Q: What is the target, and where is the site?

A: It is an acyl-CoA thioester hydrolase from Pseudomonadota. The site combines the N-terminal loop, the following strand and two helical patches. Every structure and outcome here is computed rather than measured.

Q: Here are the sequences.

Target: MSVDPRFSWPTRIYWEDTDAGGVVYHARYVAFMERARTEWMRALGYGQERMRCDHGLVFAVRSMSMDFLKPARLDDALAVTATLVQCKRASMVFAQAVHRGDETLLTAQVKIAALDATTFKPRGMDDALHAALKHLEFPESAH

Starting minibinder: SPDWKKVVKEFEKRLAKYKDSEKNKPYYNFAKGIIKIFREIAEEIEKQKIPDKDLIEKAKNIYKAIENIFKRMQ

This is the structural model for those sequences.
């Protein structure tokens, strides 16, 4: 049985993320998840500037679904996970979660489109890039 | 051809140096998980008389991923 090589990025909650009662605005989680995906790519050698300059690609969210289970609050230390669950020529799907210690606060599926960095029209990854990312695909949660 | 199982052991030794490094914790955990996958690939290649070309390419890509993660560690 394979261990899911889950990537996790630390995120601290500040006042700017919260309402007057210190509860994180739902929209802030979108930014936290994007940062985690950005750092996932960077850790693997695919920082956003390299993708733009060397591959002519940018990645944009096509759609996402989120289940909000428990709120995050001011000063929480969160772990935002990212796992590549599907990699196609011009798209990727990430499974992401937000944790506070052992508690899961949010789960999400995020669909990403690959776009030409100049025209912003859909554009497929070349064979080498596609193979490299495809080989990091983990389509099921770890058990 | 490379001795992939020896490469796995070398990666595990390198990783151990960062076990208690708080600043590298996200990279340590990520590398640990990917090295486990790399071990599984190395074991599968060992079972094959003539290793599958796609499996060898996967091993090479995972090797590069692990090296890139190590480059992020301080």
């Amino acid at each position: 049985m394979s261990v899911d090589p889950r990537f996790s990025w630390p995120t601290r909650i500040y006042w700017e993320d919260t309402d007057a009662g210190g509860v994180v605005y739902h929209a802030r989680y979108v930014a936290f998840m994007e940062r985690a995906r950005t750092e996932w790519m960077r850790a693997l050698g695919y920082g956003q500037e390299r993708m733009r300059c060397d591959h002519g690609l940018v990645f944009a969210v096509r759609s996402m679904s989120m289940d909000f289970l428990k709120p995050a609050r001011l000063d929480d230390a969160l772990a935002v996970t990212a796992t590549l669950v599907q990699c196609k020529r011009a798209s990727m799907v990430f499974a992401q979660a937000v944790h506070r210690g052992d508690e899961t606060l949010l789960t999400a599926q995020v669909k990403i489109a690959a776009l030409d960095a100049t025209t912003f029209k859909p554009r497929g990854m070349d064979d080498a890039l596609h193979a490299a990312l495809k080989h990091l695909e983990f389509p099921e949660s770890a058990h | 051809s490379p001795d992939w199982k020896k490469v796995v052991k070398e990666f595990e030794k390198r990783l151990a140096k960062y076990k208690d490094s708080e600043k590298n914790k996200p990279y340590y955990n990520f590398a640990k998980g990917i090295i486990k996958i790399f071990r599984e690939i190395a074991e599968e290649i060992e079972k094959q008389k003539i290793p599958d070309k796609d499996l060898i390419e996967k091993a090479k890509n995972i090797y590069k991923a692990i090296e890139n993660i190590f480059k992020r560690m301080q």

How do they meet?

A: The binder's second helix lies against the target's N-terminal region, with binder F30 touching target F7, W40, A43 and L44. Its third helix runs past target L44, H135 and L136. Each candidate is compared with the parent, the best design so far.

Q: What comes of changing the binder's E to R at position 40 and I to E at position 69?

A: Predicted affinity is far lower, with no reliable pose. E40 only grazes the target's N-terminus, but I69 rests on target L44, a nonpolar spot that may tolerate charge poorly.

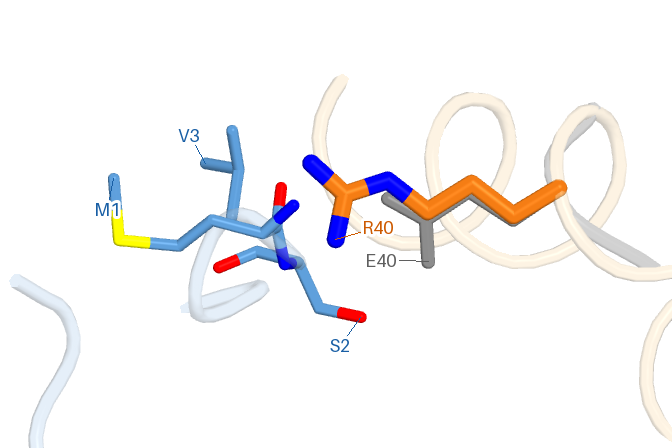
E to R at position 40 (old side chain gray, new orange), overlaid on the parent's pose near target M1, S2 and V3 (blue). Each close-up shows one of several predicted models, with close polar atoms joined by dashes; the discussion ignores those that don't recur across predictions.

Q: And F to V at position 30, with K to R at position 58?

A: These swaps are expected to hurt badly, and the placement becomes uncertain. Valine probably cannot fill the space around target F7 and W40, though altering K58, which touches target H135, could contribute.

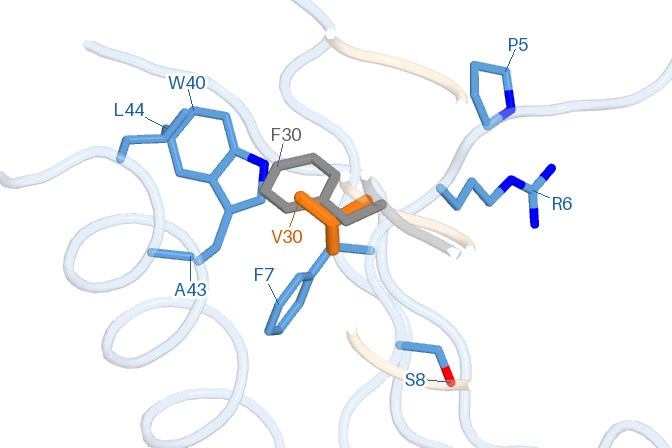
F to V at position 30, with target F7, W40, A43 and L44.

Q: What about I to L at position 34 and A to L at position 65?

A: Predicted affinity is higher, so this candidate becomes the parent. L34 keeps target P5 and adds L136, while L65 reaches beyond target L136 to L44 and A132. Fuller hydrophobic packing plausibly outweighs contacts lost elsewhere, though the credit cannot be divided.

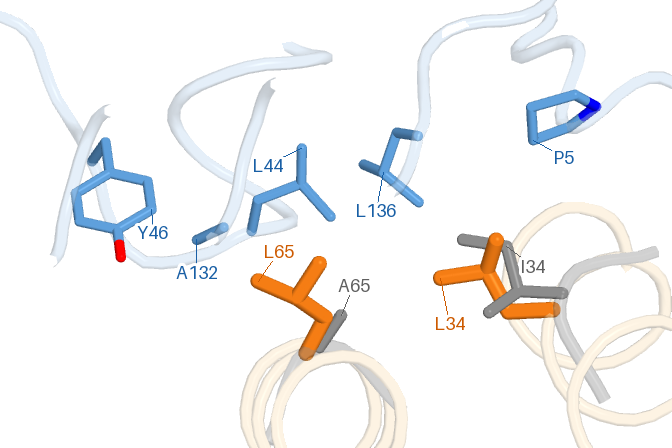
A to L at position 65 and I to L at position 34, with target P5, L44, A132 and L136.

Q: Next, E to Q at position 57 and R to A at position 72?

A: The pair is expected to hurt. E57 only brushes target H135, whereas R72 lies against target R42 and A43; neither replacement keeps a steady contact. Arginine's packing may be worth the nearby like charge.

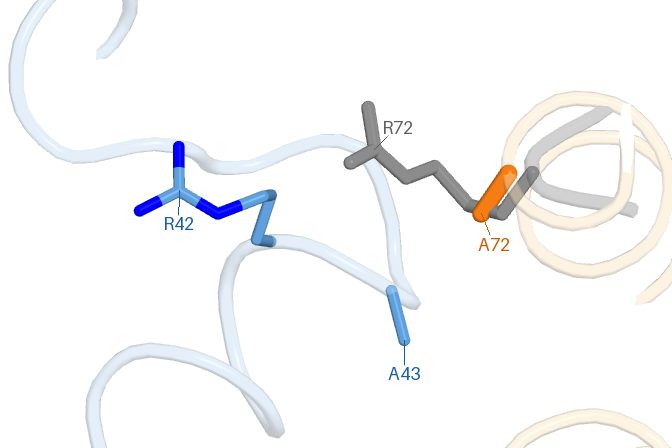
R to A at position 72, with target R42 and A43.

Q: How about P to A at position 26 and G to R at position 33?

A: This candidate has higher predicted affinity and becomes the parent. A26 keeps target W9 but gives up P10. Where glycine hardly reaches target V3, R33 rests on V3 and R6 and hydrogen-bonds to the D4 backbone. That may steady the loop despite R6's positive charge, though either swap could be responsible.

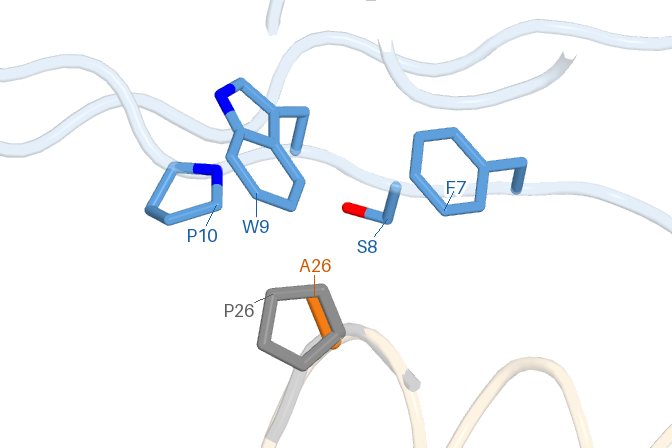
P to A at position 26, with target W9 and P10.

Q: Then Y to F at position 27 and I to T at position 37?

A: Predicted affinity is much lower, and no dependable pose emerges. Y27, against target W9 and A43, loses its hydroxyl. I37, against target M1, V3 and P5, becomes smaller and more polar, which may weaken its hold on the loop.

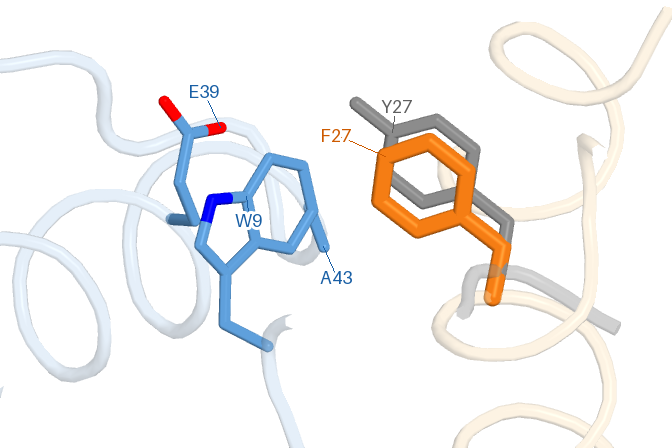
Y to F at position 27, with target W9, E39 and A43.

Q: What of F to Y at position 30 and E to A at position 40?

A: Together they are expected to hurt. Y30 gains a hydrogen bond to target W40 but loses A43 and L44, while A40 drops the glutamate's hydrogen bonding to target S2. A new salt bridge from binder R33 to target D4 apparently fails to compensate.

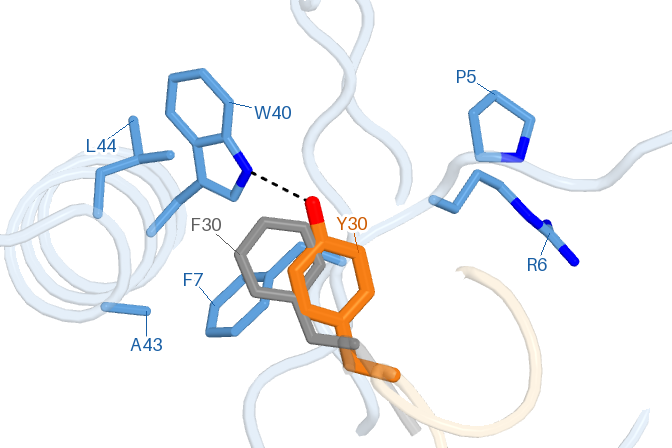
F to Y at position 30, with target F7, W40, A43 and L44.

Q: And F to Y at position 30 with R to W at position 33?

A: Predicted affinity is far lower. Y30 again trades target A43 and L44 for a bond to W40. W33 touches target P5 and F138 instead of bonding to D4, and binder L34 loses target P5 and L136, perhaps crowded out by the large ring.

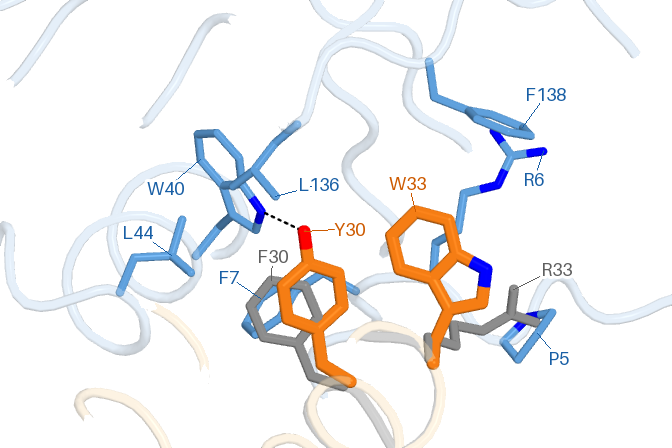
F to Y at position 30 and R to W at position 33, with target P5, W40 and F138.

Q: How do E to K at position 40 and I to G at position 69 fare?

A: They give lower predicted affinity. K40 exchanges bonding to target S2 for contact with V3. G69 retains the backbone hydrogen bond to target A43, but glycine may loosen the helix. Binder L34 also leaves target P5 and L136.

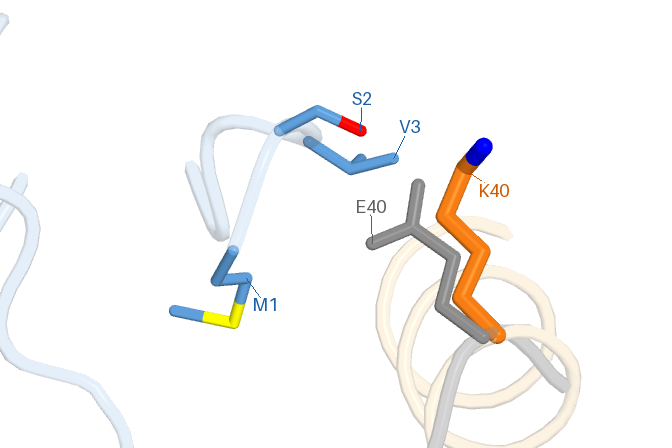
E to K at position 40, with target M1, S2 and V3.

Q: What about I to L at position 37 and I to N at position 69?

A: A large drop in affinity is predicted, with no trustworthy pose. Leucine may fit target M1, V3 and P5 differently. I69 bonds to target A43 through its backbone, so the parent's contacts do not explain any cost of asparagine.

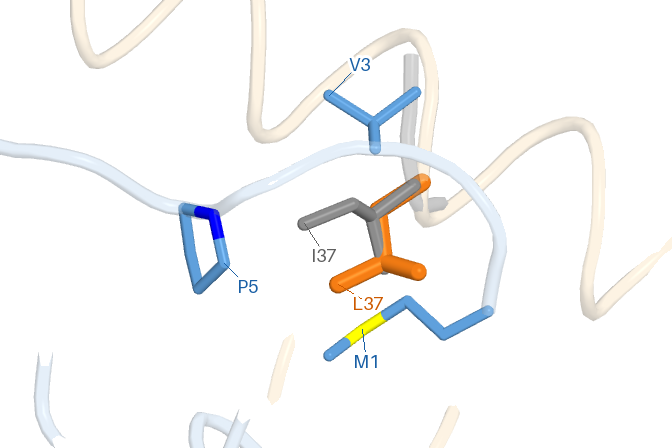
I to L at position 37, overlaid on the parent's pose near target M1, V3 and P5.

Q: And K to Q at position 36 with E to N at position 40?

A: Predicted affinity is about the same, and the parent stays. Q36 settles against target V3, which lysine only skims, while N40 loses the bonding to target S2. Either that bonding matters little or the swaps offset each other.

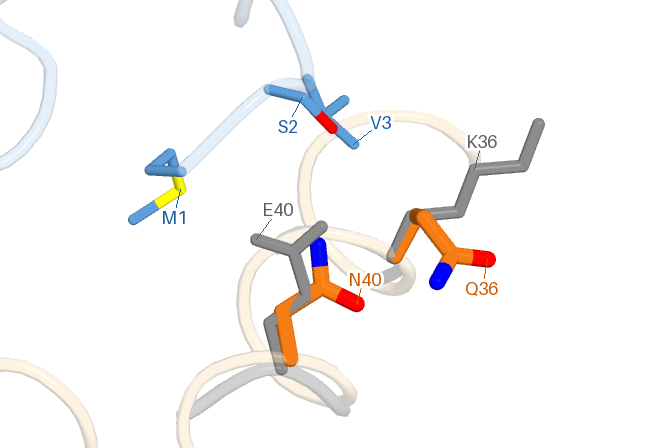
E to N at position 40 and K to Q at position 36, with target M1, S2 and V3.

Q: Now F to Y at position 30 with I to V at position 37?

A: This is expected to hurt greatly. The binder shifts: Y30 bonds to target W40 but leaves A43 and L44, and V37 trades target M1 for F138. Binder R33 loses its bond to target D4, suggesting the disturbance spreads along the helix.

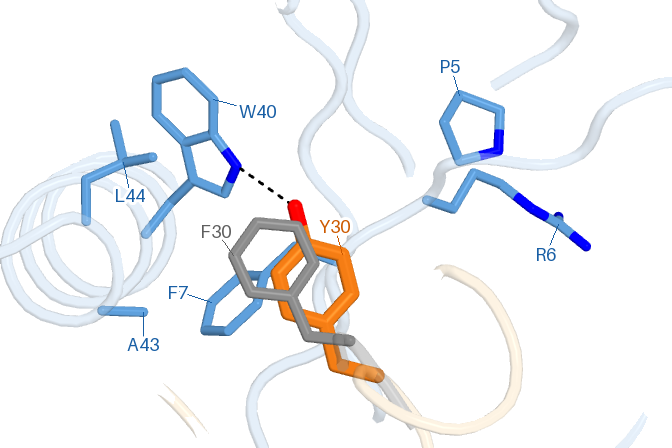
F to Y at position 30, with target F7, W40, A43 and L44.

Q: What happens with L to V at position 34 and N to K at position 61?

A: Predicted affinity is sharply lower, and the pose is unresolved. Valine may be too short to span target P5 and L136, and lysine may not reproduce N61's hydrogen bond to target H135.

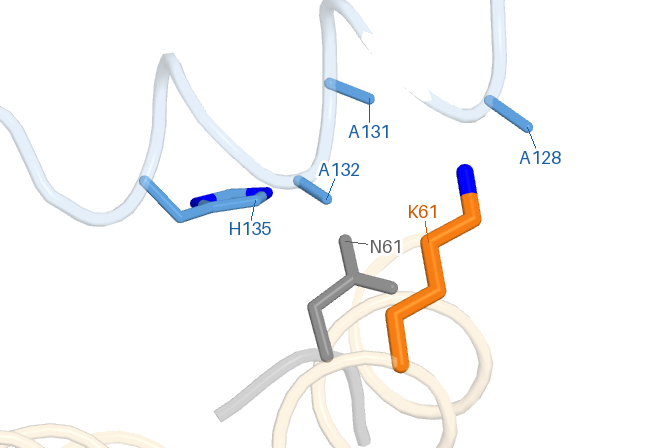
N to K at position 61, with target A132 and H135.

Q: And F to H at position 30 with I to M at position 69?

A: Both together are expected to hurt severely, leaving no convincing pose. Histidine is probably too polar for the patch around target F7, W40 and L44. Methionine's effect beside target A43 cannot be separated out.

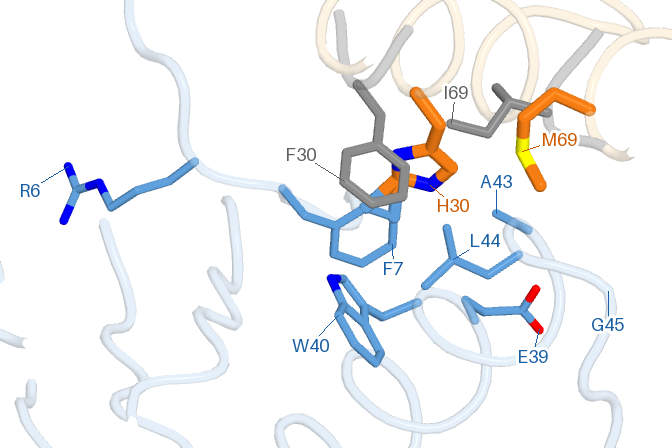
F to H at position 30 and I to M at position 69, with target F7, W40, A43 and L44.

Q: How about R to G at position 33 and E to Q at position 40?

A: The candidate's predicted affinity is lower. G33 gives up target R6 and the D4 bond, while Q40 bonds to the backbone of target M1 instead of S2. Since an earlier candidate loses the S2 bonding at no net cost, removing arginine is the likelier cause.

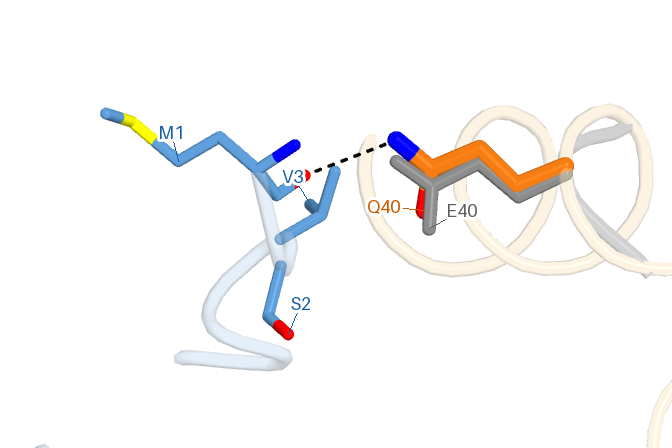
E to Q at position 40, with target M1, S2 and V3.

Q: Then F to Y at position 30 with E to D at position 57?

A: Predicted affinity is much lower, without a credible pose. E57 scarcely meets target H135, so suspicion falls on adding a hydroxyl near target W40, although tyrosine never appears as a lone swap.

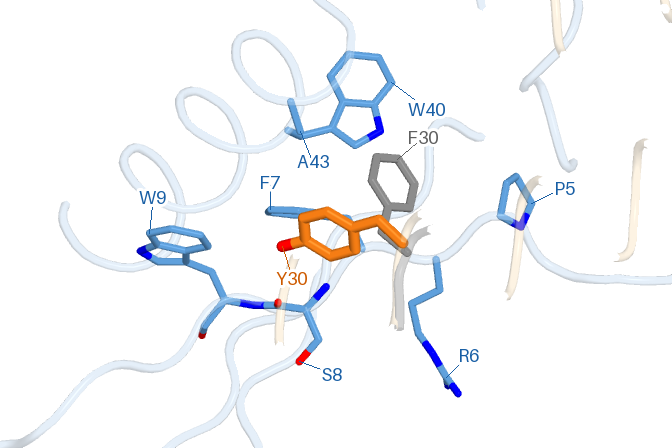
F to Y at position 30, overlaid on the parent's pose near target F7, W40 and A43.

Q: And F to K at position 30 with N to D at position 61?

A: Expect these to hurt heavily; the placement is again uncertain. Lysine would put charge among target F7, W40 and L44, which is probably costly, and aspartate may alter the bond to target H135.

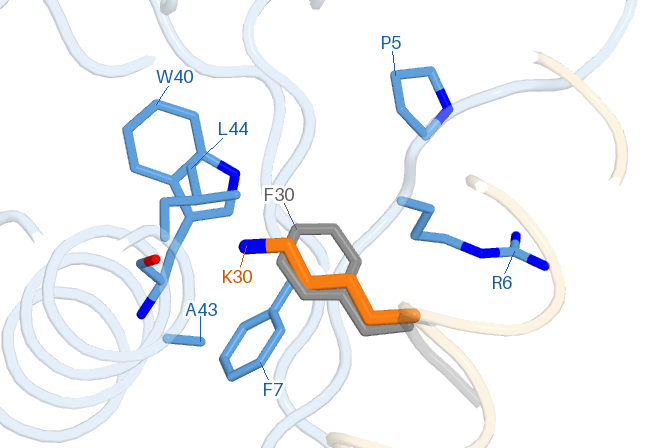
F to K at position 30, overlaid on the parent's pose near target F7, W40 and L44.

Q: Which design is best overall?

A: The one carrying A26, R33, L34 and L65, with a confidently modelled interface and far higher predicted affinity than the start.

Its sequence is: SPDWKKVVKEFEKRLAKYKDSEKNKAYYNFAKRLIKIFREIAEEIEKQKIPDKDLIEKAKNIYKLIENIFKRMQ

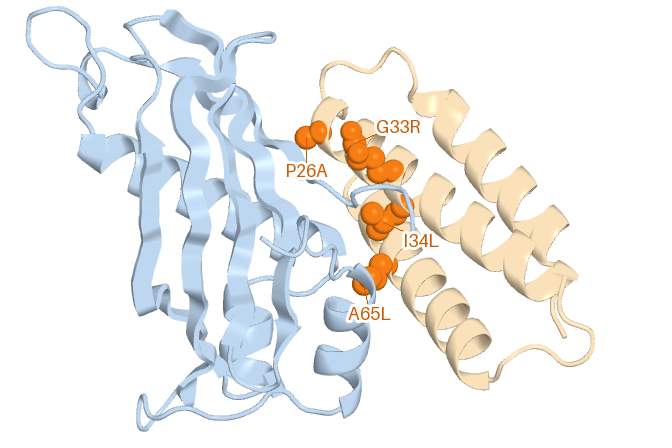
The final complex, target pale blue and binder pale orange, with side chains that differ from the start as orange spheres.

Q: What does this target want from a binder?

A: The predictions favor a hydrophobic core: binder F30 against target F7, W40, A43 and L44, with leucines at 34 and 65 sharing target L136. Around it, they favor binder R33 and I37 on the N-terminal loop, A26 and Y27 on target W9, N61 bonding to target H135, and R72 beside target A43. Binder positions 36 and 40 seem more forgiving.

They argue against smaller or more polar residues at binder position 30, even tyrosine, against shortening 34 or 37, and against replacing R33 or I69. Because all swaps come in pairs, each single-position preference remains an inference.